The target is a phosphatase from Pogseptimavirus.

Target sequence: MTYPILFLDFDGVINSDEGEIEWLKGDFFGFFQPHLVDRVNKITQAVPNCKLVISSTWRLDTDIDELADVCLRLGLTAEVIGKTCSFGKYSVRGNEIYAYLKDNAEELGHNYRAYVILDDDCDMLYPQRHNFVRVNGMKGIQESDVDKAIAIFLENL

Starting minibinder, the first reference: MSRADVTLVRMRSRKLASIIRNRPARFRSVYATSEGGIEILERRYRELERIKREILKTDDEEAKELLKWILKEIKKLLKDLKAAQ

The two are predicted to dock like this:
Amino acid sequence: MTYPILFLDFDGVINSDEGEIEWLKGDFFGFFQPHLVDRVNKITQAVPNCKLVISSTWRLDTDIDELADVCLRLGLTAEVIGKTCSFGKYSVRGNEIYAYLKDNAEELGHNYRAYVILDDDCDMLYPQRHNFVRVNGMKGIQESDVDKAIAIFLENL
Amino acid sequence: MSRADVTLVRMRSRKLASIIRNRPARFRSVYATSEGGIEILERRYRELERIKREILKTDDEEAKELLKWILKEIKKLLKDLKAAQ
């Protein structure tokens, strides 16, 4: 039995370069933008049984229970089931995602394709290109990104 | 302060420190070009001092060091902005 996975980055997705100026002038605890979080929730709520795996630098030095609590406090409604490992600051993000899929292949399947990567950076692996929704980090996740992510999930369920 | 709260403080402090360290001119310009920018930065300073007092009660050494450094840098920027008007 398999379930869809959204690999979720935070920076440039649920916060943005435009929102950074407002954050620098506003409340320290207001860094993540609720309307961007709502857009992630549109994806995970439209796709049955969709789970979150966190790929953000915000996952560093946290355990899964703590990270799940942080995600809940941020307003994310889907279940957080894990985080990608870190291969250090020079690693390609796509390698960390690949490792997660490989390490969980007995559960997910060796040809598992029911995932989406939501990230503003372009350092994914070539085989991941059809599962990658590149967000404009200046603005964060947009409605067109939501549509693309849902379409990818529905094509691979 | 819950464990998740401390984590959020640490992560936000990392982000703020990165902005100050890597883009200091941009950081300054946020306040230098804003109406009431000095007052805004003073409010942020007081907010971060309050947060630091809470973090000092925890065992998160990274958050402690980041907030100490951030407050020092903001105080320097406040002096510079006040001198420039």

All structures and outcomes here are computed, not measured, with each effect drawn from a comparison of predicted interfaces.

What does Tyr31Asn do, given that the binder's Tyr31, in helix 2, lies against target Leu24 and hydrogen-bonds to its backbone? The design scores far below the reference. Asn31 only grazes target Leu24 and Lys25, probably being too short to supply either the ring's cover or its hydrogen bond.

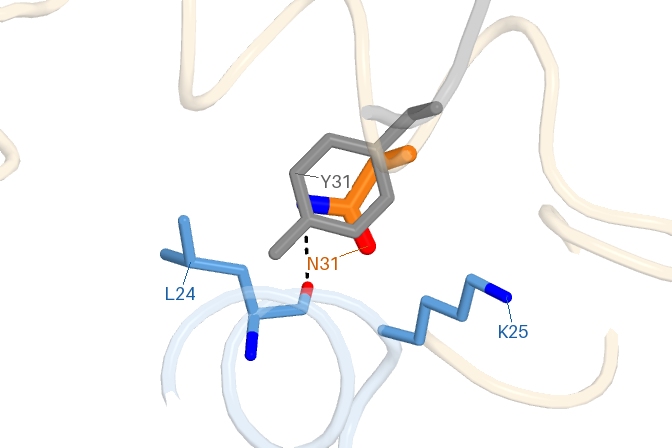
Tyr31Asn beside target Leu24 and Lys25, with the old side chain gray, the new one orange and target residues blue. Throughout, dashed lines are the polar contacts of just the one model drawn; the discussion ignores those that don't recur across predictions.

How does Ser2Asp + Ser13Lys + Arg23Pro fare? Binder loop residues Ser2 and Arg23 form a hydrogen bond to target Arg73 and a salt bridge to target Glu20, respectively, while Ser13 brushes target Phe28. The predicted loss is large. The binder can no longer be placed reliably, so contacts cannot tell us which swap is responsible.

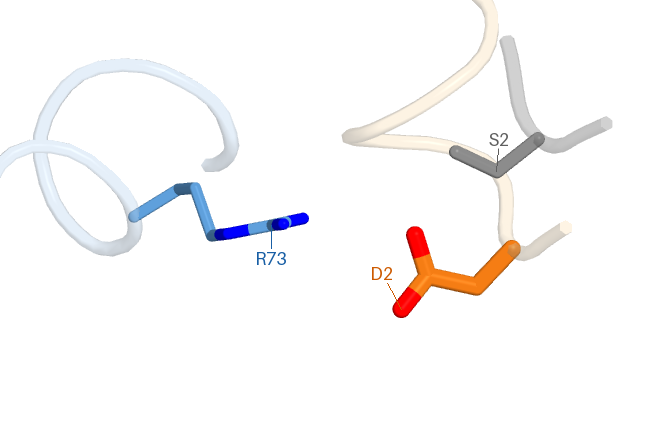
Ser2Asp near target Arg73.

Binder Val9, in helix 1, rests on target Phe29, so what follows from Val9Trp? Predicted binding is weaker. Trp9 still meets Phe29 but finds no new partner, and binder Arg12 loses its hold on target Phe28. The bulky ring may disturb its neighbours' fit.

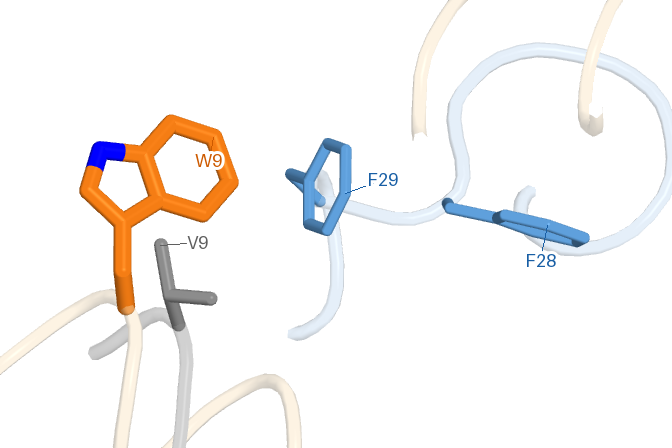
Val9Trp beside target Phe28 and Phe29.

What about Glu47Asp in helix 3, where the binder's glutamate touches target Phe28 and bonds to its backbone, close to the like-charged target Asp27? The design scores level with the reference, which stays. Asp47 has no lasting target contact, so those interactions seem dispensable, or perhaps their loss is offset by reduced repulsion.

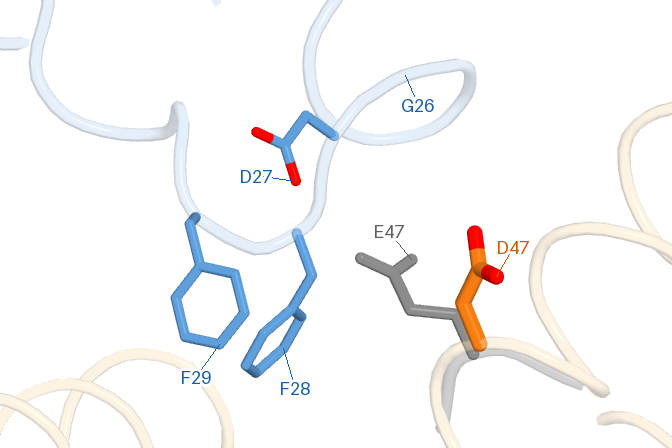
Glu47Asp near the target loop from Gly26 to Phe29.

What comes of Arg14Phe + Leu16Trp + Arg44Gly? Binder Arg14 pairs with target Asp61, and Leu16 skims target Trp23, Leu24 and Phe28. Binder Arg44 covers Phe28 and bonds to the backbone of target Trp23 and Gly26. This design underperforms heavily in silico. Trp16 settles against its neighbours on the target, but Phe14 has no stable partner and Gly44 hardly reaches Phe28. The arginines' lost contacts are plausible causes, though they cannot be separated.

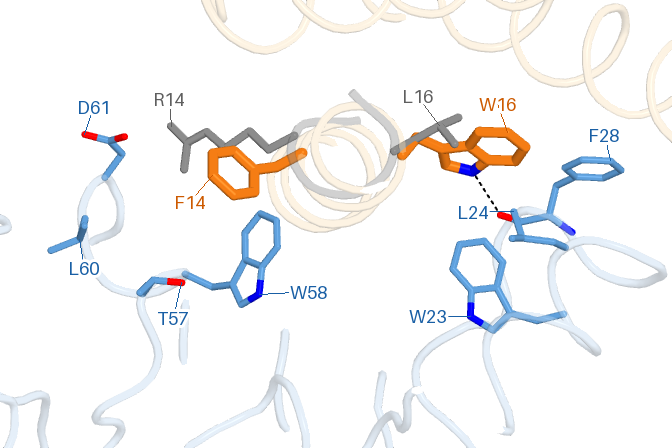
Leu16Trp and Arg14Phe, with target residues including Trp23, Leu24, Phe28 and Asp61.

What happens with Asp5Gly, at a binder aspartate in helix 1 that forms a salt bridge with target Arg73? Predicted binding is essentially unchanged, and the swap is not kept. The bridge disappears, while binder Leu8 now leans on Arg73. Water competes for surface charges, which may make this pair worth little.

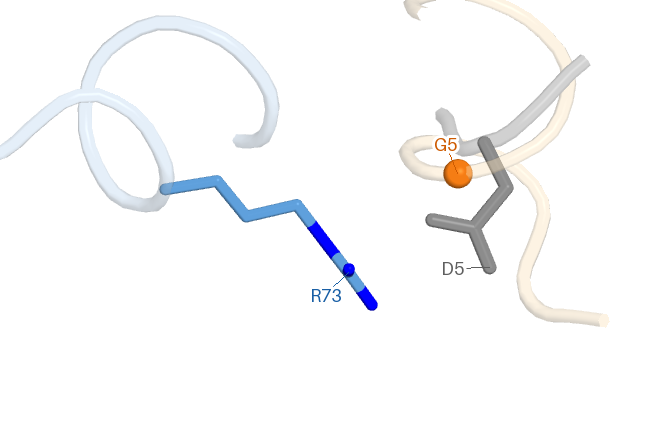
Asp5Gly beside target Arg73.

Binder Met11, in helix 1, touches target Trp58, so how does Met11Trp compare? It brings a predicted gain and becomes the reference. Trp11 nestles among target Phe10, Phe32, Trp58, Thr62, Leu67 and Val70, and binder Ala4 and Leu8 add contacts nearby. The broad indole ring appears to fill a mostly hydrophobic pocket that methionine leaves partly empty.

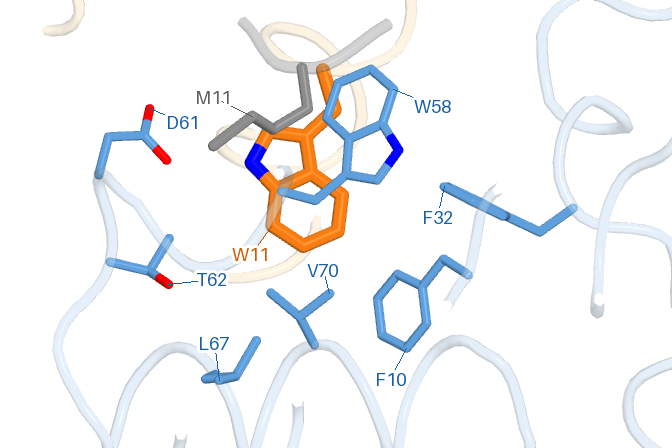
Met11Trp among target residues including Phe10, Phe32, Trp58, Leu67 and Val70.

With Trp11 in place, what is the effect of Asp5Ser + Arg14Asp + Glu47Asn? These binder positions contact target Arg73, Asp61 and Phe28, respectively. The combination is expected to hurt. Ser5 hydrogen-bonds to Arg73, Asn47 makes only glancing contact, and Asp14 has no partner. Binder Arg10 also loses salt bridges to target Asp61 and Glu66. Since positions 5 and 47 tolerated other swaps, the charge reversal near acidic Asp61 is the likeliest, though unproven, cause.

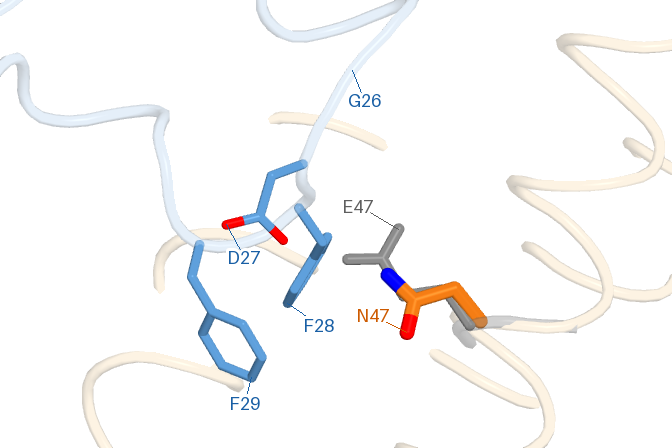
Glu47Asn near target Asp27 and Phe28.

Where does Arg10Tyr + Phe27Thr + Arg44Val lead? Binder Arg10 pairs with target Asp61 and Glu66, binder Phe27 lies on target Leu24, and binder Arg44 grips the target loop around Phe28. Predicted binding is much weaker. The binder shifts position, Tyr10 and Thr27 lose touch with the target, and Val44 retains only the Phe28 contact. Loosening several separate footholds probably unsettles the whole interface.

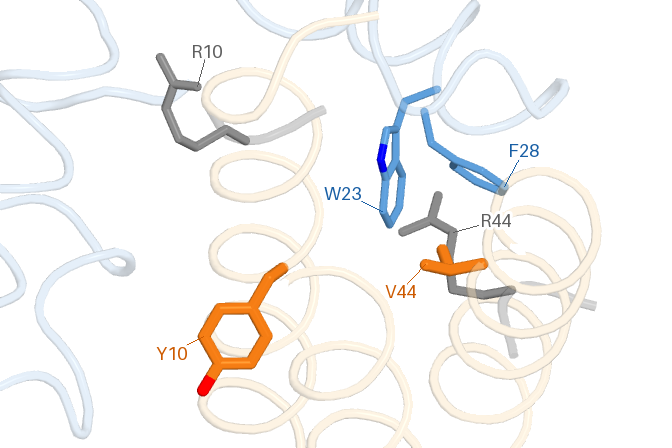
Arg44Val and Arg10Tyr with target Trp23 and Phe28, the old binder superimposed on the new pose.

Does Thr7Ile matter, when binder Thr7 in helix 1 hydrogen-bonds to target Glu66 and touches it and Val70? The prediction is a tie, so the reference stands. Ile7 cannot make that bond, but keeps both neighbours and reaches target Thr62. Extra nonpolar contact may balance the polar loss.

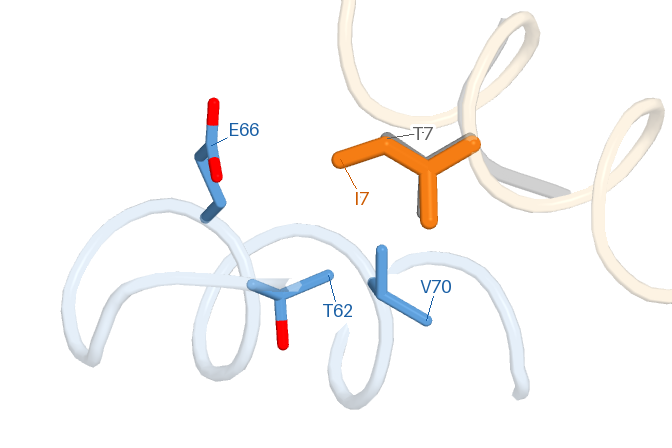
Thr7Ile beside target Thr62, Glu66 and Val70.

And Arg50Glu, at a helix 3 position of the binder with no persistent target contact? It has no appreciable predicted effect and is left behind. Glu50 is just as detached, so its charge presumably matters little to the interface.

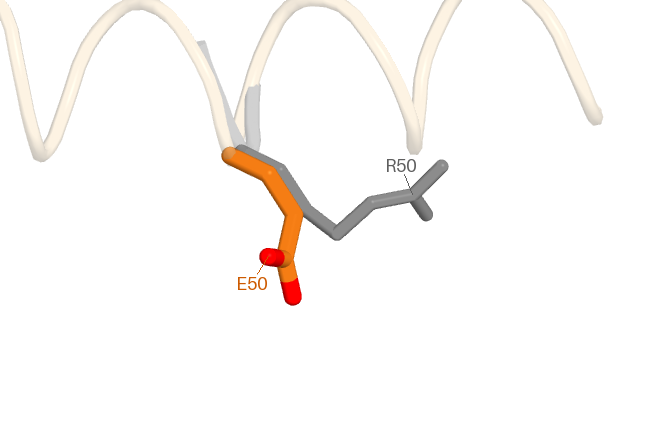
Arg50Glu, with no target residue near enough to draw.

What does Leu16Trp do alone, replacing the helix 1 leucine that skims target Trp23, Leu24 and Phe28? It scores about even with the reference and is not adopted. Trp16 sits more firmly against these residues, and the contacts do not explain why that earns nothing. The result does suggest that the arginine swaps drove the earlier loss in the design containing Trp16.

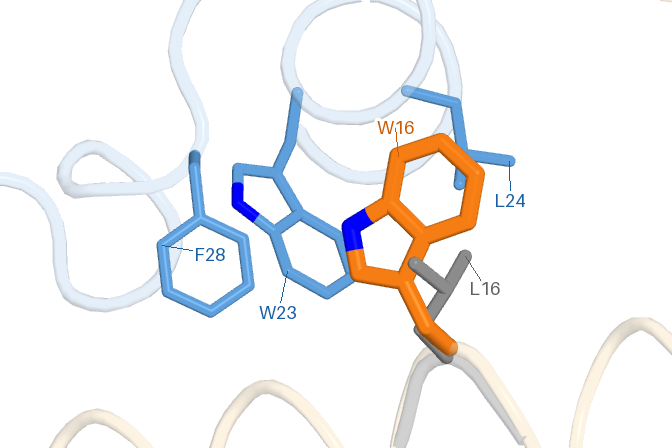
Leu16Trp beside target Trp23, Leu24 and Phe28.

How does Trp11Phe turn out, at the binder residue occupying the target pocket between Phe10, Phe32 and Trp58? The design scores below the reference. Phe11 meets only target Trp58 and Val70, much as methionine had limited reach. Aromatic character alone seems insufficient, and the pocket apparently needs tryptophan's size.

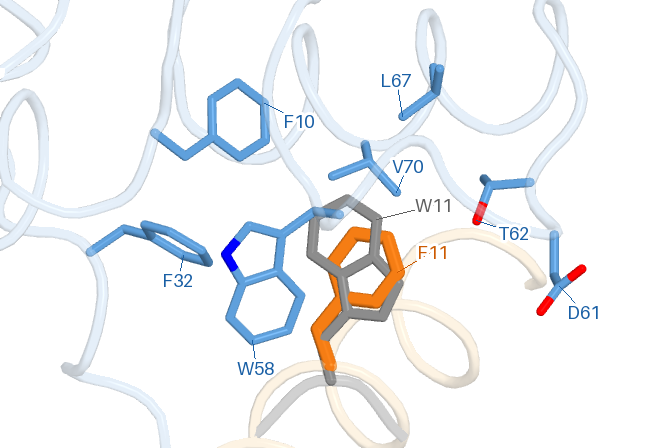
Trp11Phe amid target residues including Phe10, Phe32, Trp58 and Val70.

What changes with Ser13Glu, where the binder's helix 1 serine just brushes target Phe28? Predicted binding holds steady, and the reference is retained. Glu13 is equally marginal, suggesting a position at the rim with room for a longer, acidic side chain.

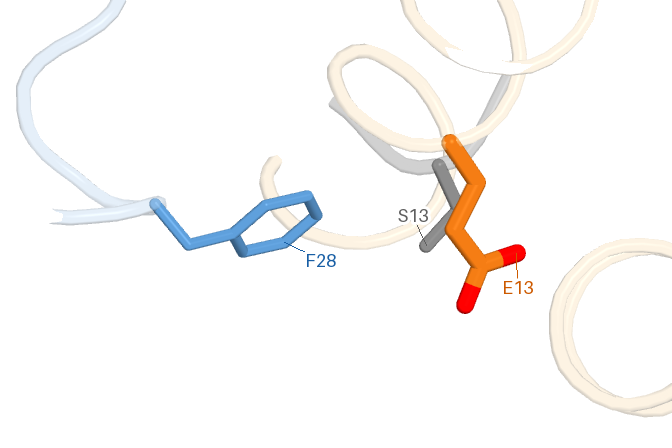
Ser13Glu near target Phe28.

What is the result of Arg44Asn, given that the binder's helix 3 arginine covers target Phe28 and bonds to the backbone of target Trp23 and Gly26? There is a predicted loss. Asn44 finds the backbone of target Leu24 instead and leaves Phe28. A short polar group probably cannot replace the surface that a large side chain lays against that ring.

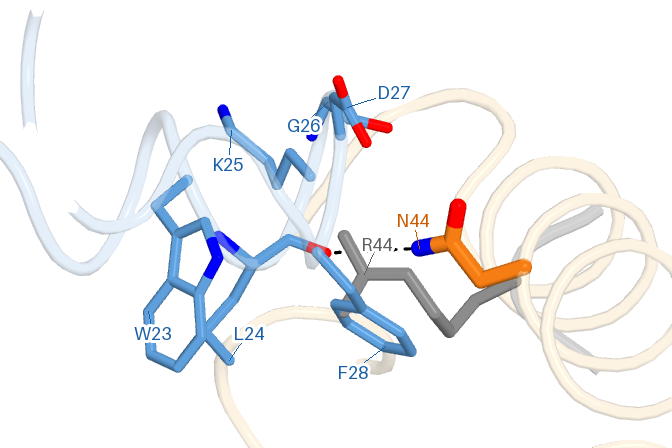
Arg44Asn beside the target stretch from Trp23 to Phe28.

What do Arg12Tyr + Lys15Arg + Arg44Phe do together? Binder Arg12 touches target Phe28, Phe29 and Phe31, with backbone hydrogen bonds to the first two. Binder Lys15 pairs with target Glu20 and lies along Trp23 and Phe31, while binder Arg44 holds the Phe28 loop. The design outperforms the reference in silico and replaces it.

Tyr12 gives up the hydrogen bonds but extends its contacts to target Trp23 and Phe32. Arg15 switches its salt bridge to target Asp11 and adds Trp58, and Phe44 stays on Phe28. Broad, flat groups likely suit this aromatic surface well enough to outweigh the lost bonds, although no single swap can take the credit.

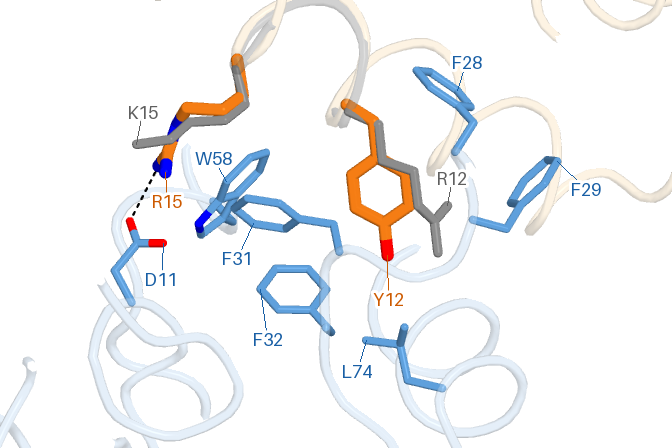
Arg12Tyr and Lys15Arg among target residues including Asp11, Phe28, Phe29, Phe31, Phe32 and Trp58.

How does Ala4Asp + Trp11Met + Tyr12Trp compare with this reference? Binder Ala4 sits against target Asp69, Val70 and Arg73, binder Trp11 fills the pocket, and binder Tyr12 lies in the aromatic cluster. The design falls far below it in silico. Trp12 reaches further, to target Trp58 and Leu74, but Met11 keeps only Trp58 and Val70, and Asp4 brings like charge close to Asp69. The underfilled pocket fits the earlier results at position 11, and repulsion may add to the cost. Trp12's own effect is unresolved.

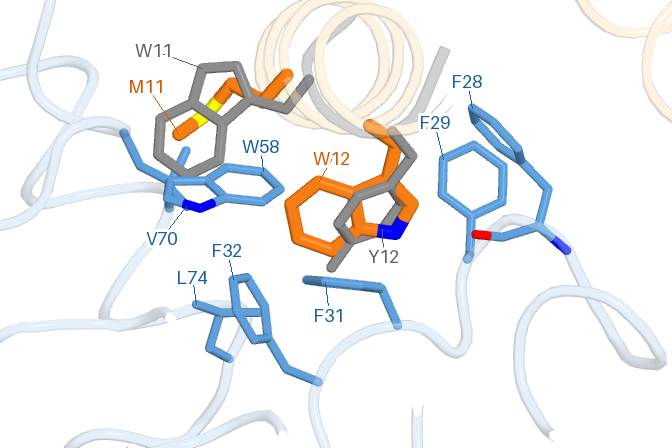
Tyr12Trp and Trp11Met with target residues including Phe28, Phe32, Trp58, Val70 and Leu74.

The best design overall carries Met11Trp + Arg12Tyr + Lys15Arg + Arg44Phe. It scores far above the starting binder, and its interface is predicted with confidence.

Final sequence: MSRADVTLVRWYSRRLASIIRNRPARFRSVYATSEGGIEILERFYRELERIKREILKTDDEEAKELLKWILKEIKKLLKDLKAAQ

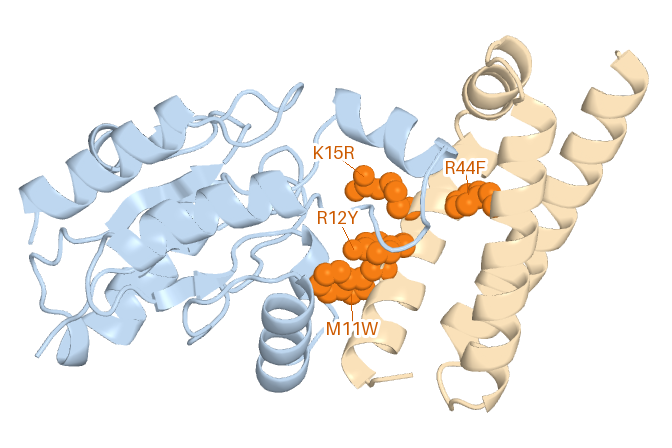
The final complex, with the target pale blue, the binder pale orange and side chains that differ from the start as orange spheres.

The predictions favor a binder that covers this target's aromatic surface closely. The clearest preference is tryptophan at binder position 11, in the pocket around target Phe32 and Trp58. Tyr12, Arg15 and Phe44 are favored as a set, supplying rings for the target's Phe28 loop and a positive charge for its Asp11. Binder Tyr31 is worth keeping against target Leu24, as is a compact residue at position 9. Combined swaps suggest, less firmly, keeping binder Arg10 and Arg14 near target Glu66 and Asp61, and Phe27 on Leu24.

Binder positions 5, 7, 13, 16, 47 and 50 each tolerate the single swap tried. The predictions argue against smaller side chains at 11 or 31, asparagine at 44, tryptophan at 9 and, tentatively, acidic residues facing target Asp61 or Asp69.